# Mutating a minibinder against head decoration protein

The target was head decoration protein, a type of protein found on the outside of bacteriophage capsids.

Target sequence, possibly a single domain: MANLTNTNNDLGSVILQDAEFRDELLTLAGADTLLEGTILARSTASDKLVIFVKGGSTAGNGVPKAVLTYQVVAAGAGDVSVRAMVGGAVRKERLVIDADGDDSNVDAVVLDQLRDYGITSTDVQELNILDNA

Starting minibinder, 84 residues: SREFKRRFYRKAKIARREYKKRVKGKGVNFMRLAARVVNLIVEEGLSKEEILQFLENHKKRYYGYENYQIALELMEELIEEFFQ

A model of the two together, with the target as the first chain:
């Protein structure tokens, strides 16, 4: 687990370029650990960030709005102050749907929704293929 | 501790075998869930009861996600057995 816990050193991070940030509160229901790249939604009930749930229908939690760019650890329920990415470009393979712990269910619909809110994505393997062609 | 992590991950690998039998299609990475639980225990000092509450919170949050529900149930069983 060496360098994976160093949030101040973003080597190989979810950020590709031109990241825009906003200081936000993220509401958690209990103790949790959230990976860099975790997709977040905005609660229509509280106007705070919550974990994005693909297919979710609770107060807007199914609509992606932001991305974490570092690991967040919470010891209990409550709000955690976060610096959330709200615009710019991300590496698609580094996005995380919380339940999966990876990008395996980040499909075109999720990517389109992120783009509608100012977060574009690129698959780095596709870029490498184009560079080599 | 290293001994705690080693014992826990050994049992988690056994639970993963059962998980792989039950999962349909793409499922969560069971060992990532195990690592997430280990971090809560080791780094955040959560008790058995607090870990069980974490698992319950996730069962509620991810209602309808069948493969994750299977992973959460198997992790709950592992936690109950490990901390007897």

The site on the target was rich in aspartate, with D32, D98, D100 and D102 lying among small nonpolar residues such as A31, V53, V73 and A99. The binder faced it mainly with its second and third helices and nearby loops. All structures and binding outcomes described here were computed rather than measured.

Each variant was made from the best design so far, and its mutation was carried forward only if predicted binding improved.

## 1. F54Y

The F54Y variant was predicted to bind the target far less avidly than the starting design. In the binder's third helix, F54 had rested against the target's D32. Tyrosine added only a hydroxyl, yet the variant could not be placed reliably on the target, suggesting little tolerance for extra bulk or polarity there.

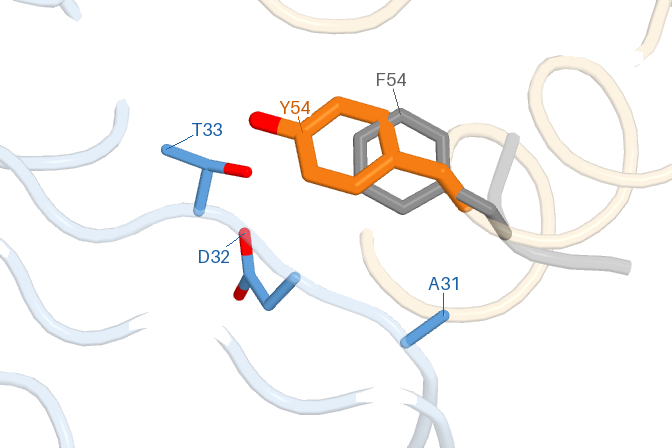
F54Y, with the old side chain in gray, the new one in orange, and target residues A31, D32 and T33 in blue. In every panel, a dashed line is a polar contact in that particular model; some don't hold up in repeat predictions, and the text doesn't count them.

## 2. Y62I

In this binder, Y62I was predicted to reduce binding sharply. Y62, also in the third helix, had lain against the target's V53, D98 and A99 and hydrogen-bonded to D98. Isoleucine offered neither a broad ring nor a hydroxyl, which may explain why no convincing complex emerged.

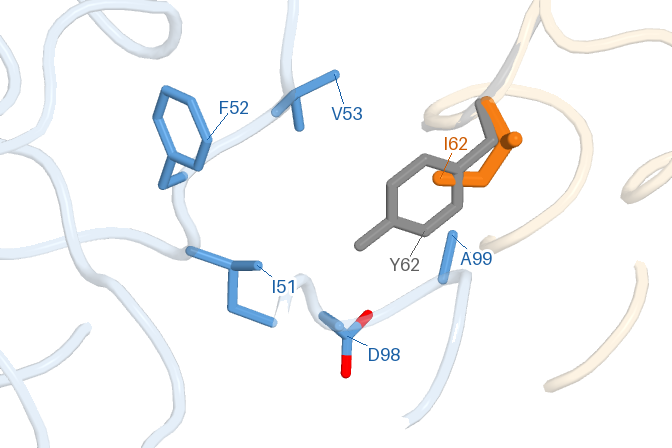
Y62I laid onto the earlier design's pose, with target residues I51, F52, V53, D98 and A99.

## 3. R61E

The R61E variant's affinity was estimated to be far lower than that of the starting design. From the third helix, R61 had formed salt bridges with the target's D32 and D98 and touched V53. The variant's placement was uncertain, but glutamate reversed the charge and would probably repel those aspartates.

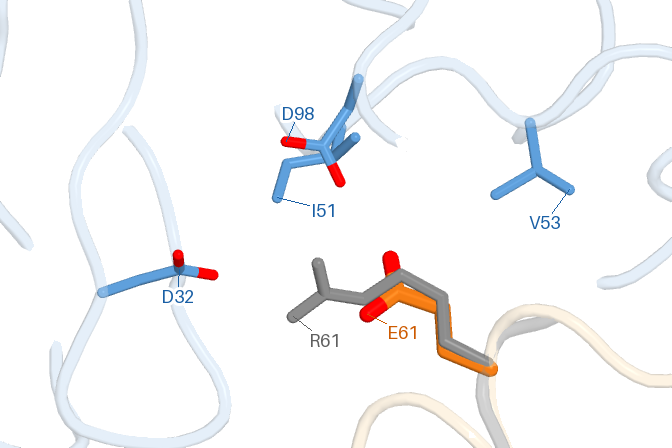
R61E laid onto the earlier design's pose, with target residues D32, I51, V53 and D98.

## 4. R36I

The R36I variant was expected to bind much less avidly than the starting design. R36, in the second helix, had made salt bridges with the target's D32 and D98 and hydrogen bonds to the backbone of T33 and D98. An isoleucine side chain could supply none of these, and no dependable binding arrangement was found.

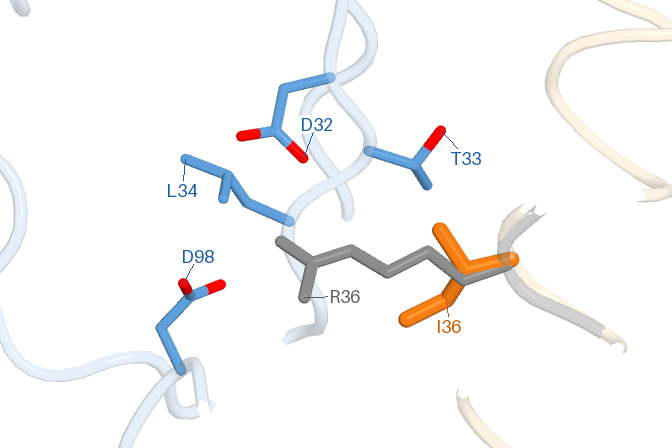
R36I overlaid on the earlier pose, with target residues D32, T33, L34 and D98.

## 5. L40A

L40A was predicted to weaken binding greatly. In the second helix, L40 had nestled against the target's D32. With alanine, the model settled on no clear complex, perhaps because the shorter side chain left a gap beside that aspartate and exposed its salt bridges to water.

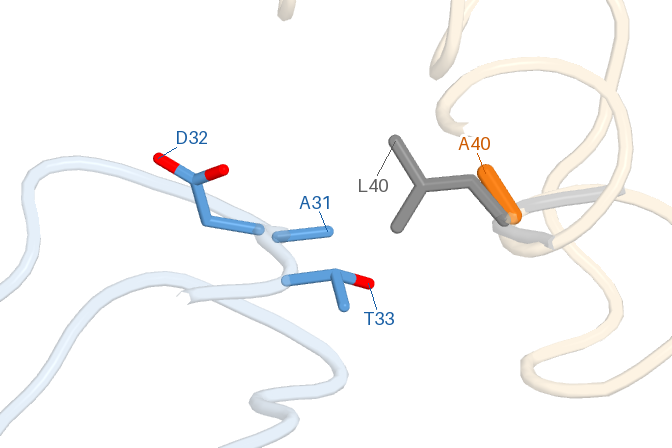
L40A overlaid on the earlier pose, with target residues A31, D32 and T33.

## 6. Y62W

The Y62W variant's estimated affinity fell far below that of the starting design, and its position on the target was unresolved. Tryptophan was still aromatic, but it was larger and lacked the hydroxyl that had bonded to the target's D98. Together with Y62I, this suggested that the surface around the target's V53, D98 and A99 suited tyrosine's particular shape and chemistry.

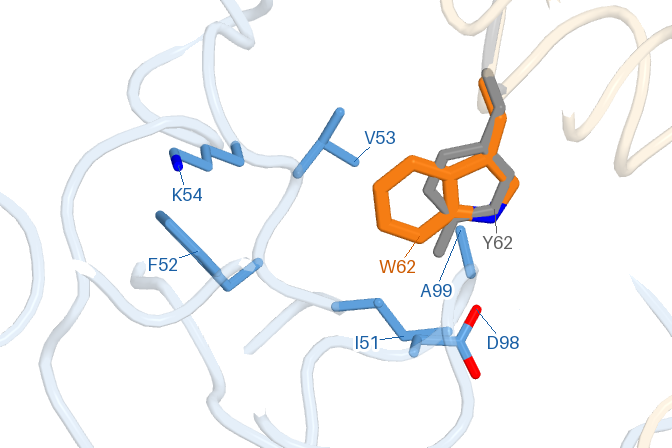
Y62W overlaid on the earlier pose, with target residues I51, F52, V53, K54, D98 and A99.

## 7. R32K

The R32K variant was predicted to bind more avidly than the starting design. In the second helix, R32 had touched the target's G101, hydrogen-bonded to its backbone and formed a salt bridge with D102. Lysine kept only the salt bridge, so the contacts did not explain the gain, although a slimmer cation may have fitted this loop more easily. R32K was carried forward in the new best design so far.

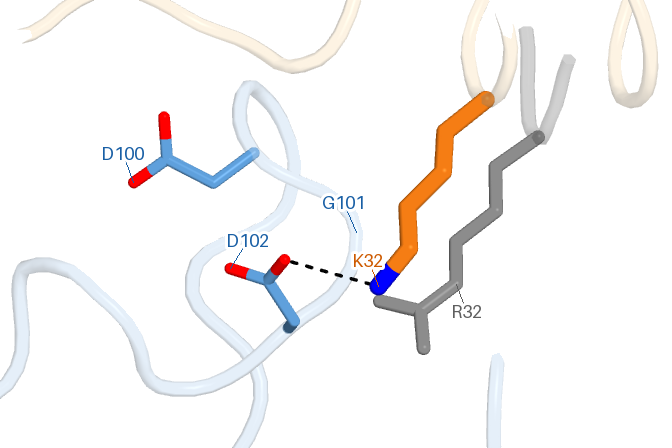
R32K with target residues D100, G101 and D102.

## 8. H58E

In this binder, H58E was predicted to reduce binding severely. H58, in the third helix, had hydrogen-bonded to the target's D32. Glutamate gave no trustworthy complex, plausibly because it replaced a hydrogen-bond donor with a negative charge next to the aspartate.

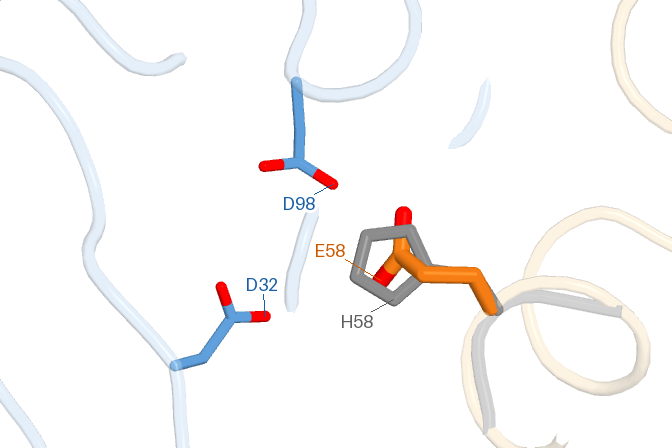
H58E laid onto the earlier design's pose, with target residues D32 and D98.

## 9. R61V

The R61V variant's affinity was estimated to be far lower than that of the best design so far. There, R61 had paired with the target's D32 and D98 while leaning on I51 and V53. Neutral valine, like glutamate, left the binding geometry undefined, suggesting that losing arginine's reach and charge was costly even without added repulsion.

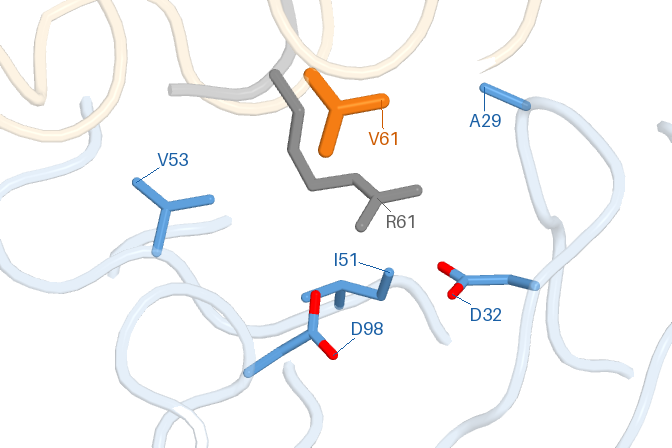
R61V with target residues A29, D32, I51, V53 and D98.

## 10. R36H

The R36H variant was expected to bind far less avidly than the best design so far, and it could not be positioned with confidence. Histidine can form hydrogen bonds but is shorter than arginine and mostly uncharged. It probably could not reproduce the links to the target's D32, T33 and D98.

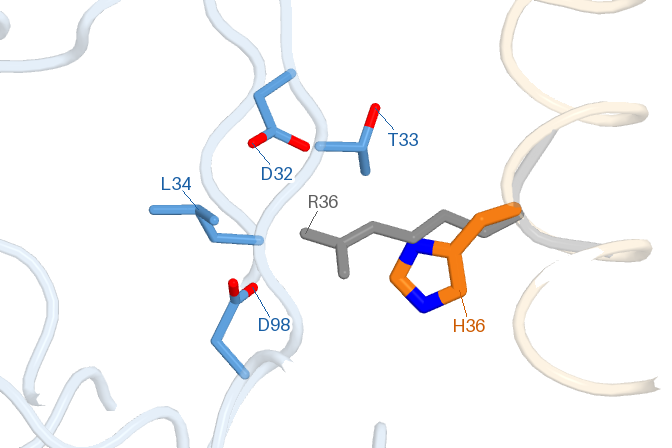
R36H overlaid on the earlier pose, with target residues D32, T33, L34 and D98.

## 11. Y65Q

Y65Q greatly reduced predicted binding. From the loop after the third helix, Y65 had covered the target's A99 and hydrogen-bonded to D100 and N105. Glutamine also had hydrogen-bonding groups but yielded no reliable complex, hinting that the ring's surface and rigid reach mattered.

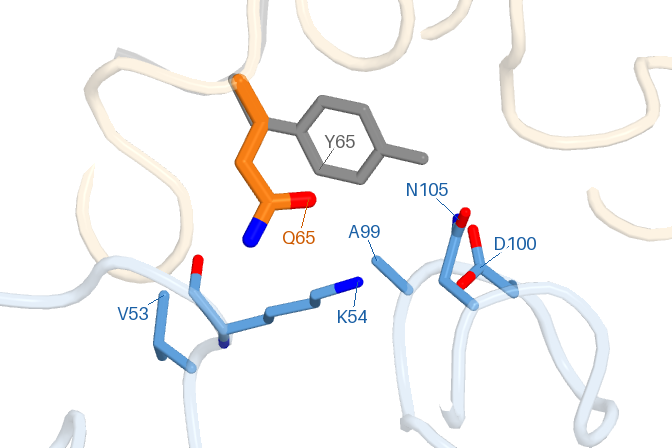
Y65Q overlaid on the earlier pose, with target residues V53, K54, A99, D100 and N105.

## 12. V28Y

The V28Y variant's computed affinity was much lower than that of the best design so far. V28, in the loop before the second helix, had sat against the target's D100. The much larger tyrosine may have crowded this close approach, though the modelled complex was too uncertain to confirm it.

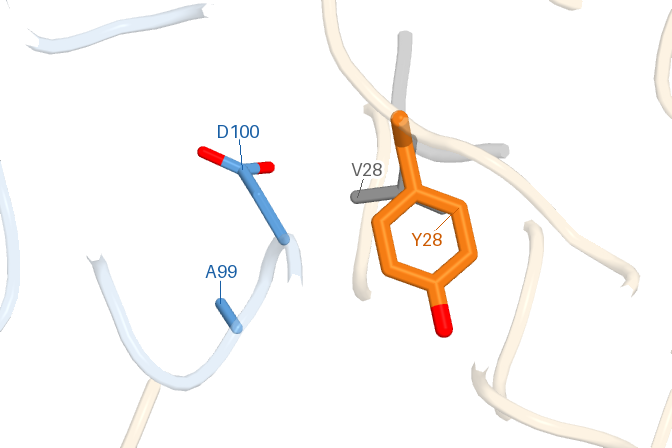
V28Y with target residues A99 and D100.

## 13. R36Q

The R36Q variant was expected to bind much less avidly than the best design so far, with no clear binding mode. Glutamine could in principle donate hydrogen bonds to the target's backbone, as arginine had. It could not form salt bridges with the target's D32 and D98, which pointed to charge, and perhaps length, as important.

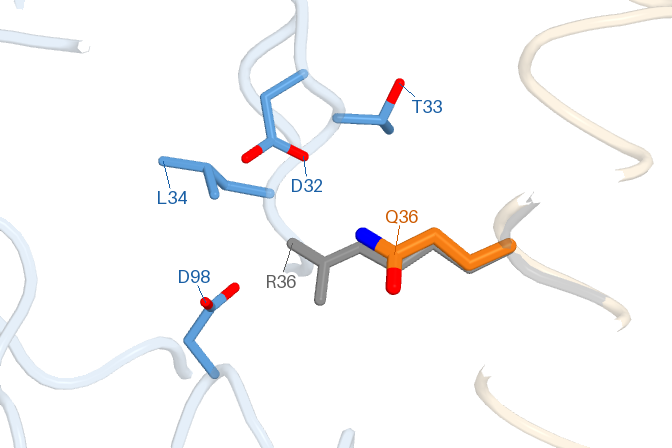
R36Q laid onto the earlier design's pose, with target residues D32, T33, L34 and D98.

## 14. F54H

In this binder, F54H was predicted to cause a large loss of binding. The ring that had bordered the target's D32 became smaller and more polar, and no credible complex resulted. Since the larger tyrosine had also fared badly, added polarity was a plausible shared cause.

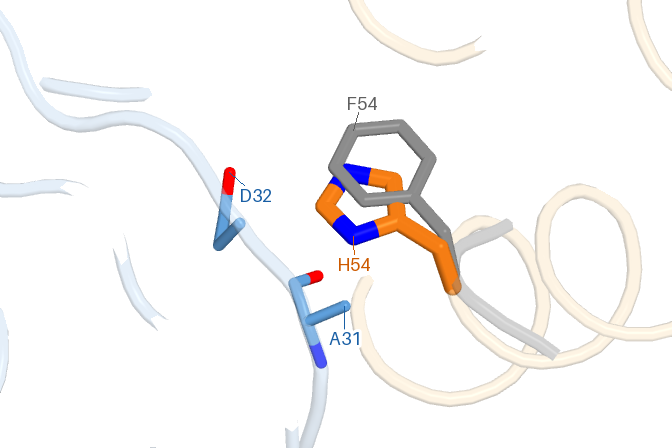
F54H overlaid on the earlier pose, with target residues A31 and D32.

## 15. R36L

The R36L variant's affinity was estimated to be far below that of the best design so far, and its placement was unreliable. Leucine suits helices better than isoleucine, yet it also fared poorly. The likelier problem for both was the loss of arginine's polar bonds to the target's D32, T33 and D98.

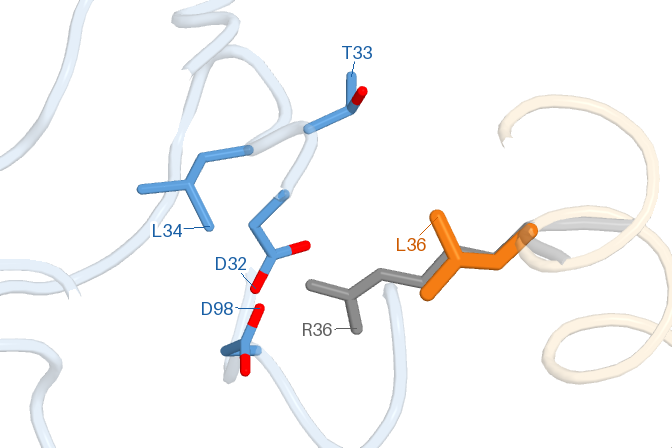
R36L overlaid on the earlier pose, with target residues D32, T33, L34 and D98.

## 16. R36P

The R36P variant was expected to bind far less avidly than the best design so far, and no well-defined complex appeared. Proline removed the charged group that had engaged the target's D32 and D98. It may also have distorted the second helix, although the other replacements suggested that losing arginine was damaging enough.

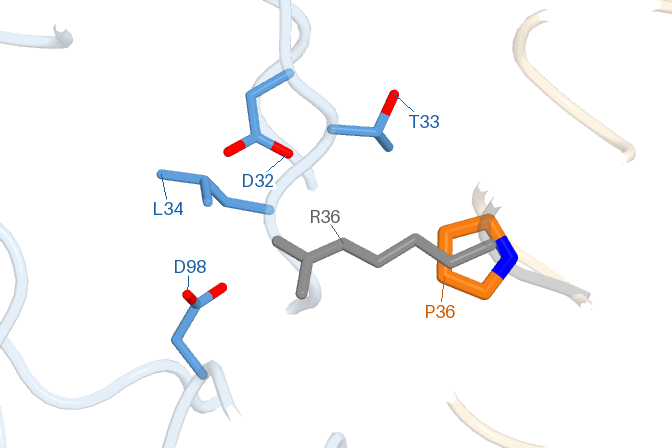
R36P laid onto the earlier design's pose, with target residues D32, T33, L34 and D98.

## 17. Y63K

In this binder, Y63K was predicted to boost binding greatly. Position 63 lay in the loop after the third helix, where neither tyrosine nor lysine touched the target consistently. Elsewhere, the binder's V28 backbone gained a hydrogen bond to the target's D100, and the binder's N29 bonded to that same residue, backbone to backbone. The binder's K32 lost its salt bridge with the target's D102 and settled against L35.

The benefit therefore seemed indirect. Added positive charge may have complemented the acidic site, or the altered loop may have shifted the binder's seating. Y63K joined R32K in the best design so far.

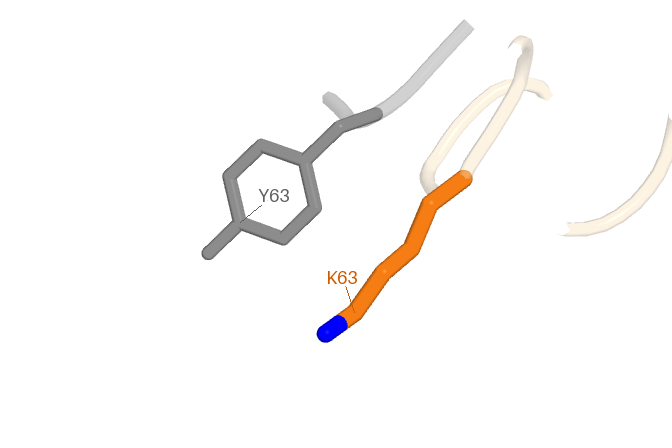
Y63K, with no target residue close enough to be drawn.

## 18. E44A

The E44A variant's affinity was estimated to be higher than that of the best design so far. Near the end of the second helix, E44 had touched the target's V73, A74 and A75, whereas alanine reached only A75. The binder's K26 gained a salt bridge with the target's D102, and the binder's N29 met the target's G101. The binder's V28 traded its backbone hydrogen bond to the target's D100 for a packing contact.

Removing a negative charge may have helped against this acidic target, as may the smaller side chain, but the contacts could not separate these explanations. E44A was kept.

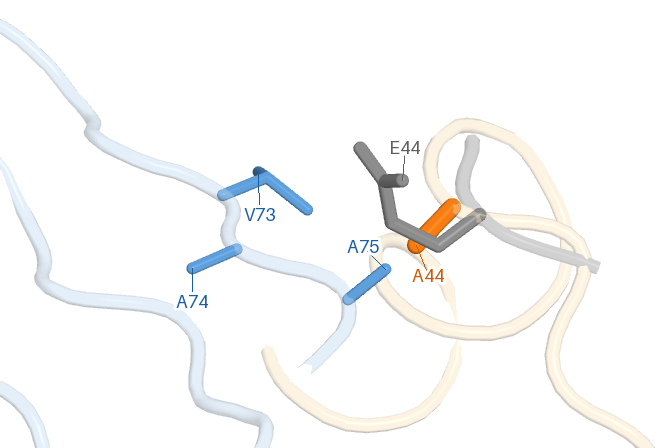
E44A with target residues V73, A74 and A75.

## The final design and what the target favored

The best design overall combined R32K, Y63K and E44A. It was predicted to bind far better than the starting design, with a confidently modelled interface.

Final sequence: SREFKRRFYRKAKIARREYKKRVKGKGVNFMKLAARVVNLIVEAGLSKEEILQFLENHKKRYKGYENYQIALELMEELIEEFFQ

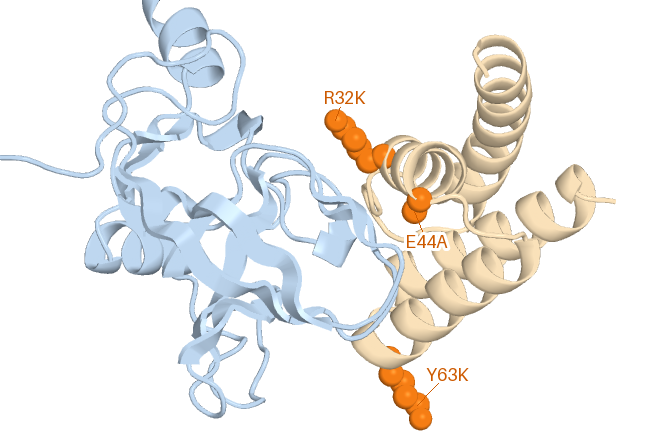
The whole final complex, with the target in pale blue, the binder in pale orange and the side chains that differ from the start as orange spheres.

The predictions favored a binder built around the target's D32 and D98. Arginines at binder positions 36 and 61 supplied long, positively charged side chains that reached both aspartates. The binder's H58 added a hydrogen bond to the target's D32, while the binder's L40 and F54 gave it nonpolar neighbors. Tyrosines at binder positions 62 and 65 combined ring contact around the target's A99 with hydrogen bonds to its D98, D100 and N105.

Around that core, the predictions preferred compact valine to tyrosine at binder position 28, lysine at 32 and 63, and alanine at 44. They disfavored acidic side chains facing the aspartates, uncharged replacements for the central arginines, trimming position 40, polar rings at 54, and the substitutes tried for the interface tyrosines. Overall, they favored leaving the central contacts intact while making the surrounding binder surface more positive.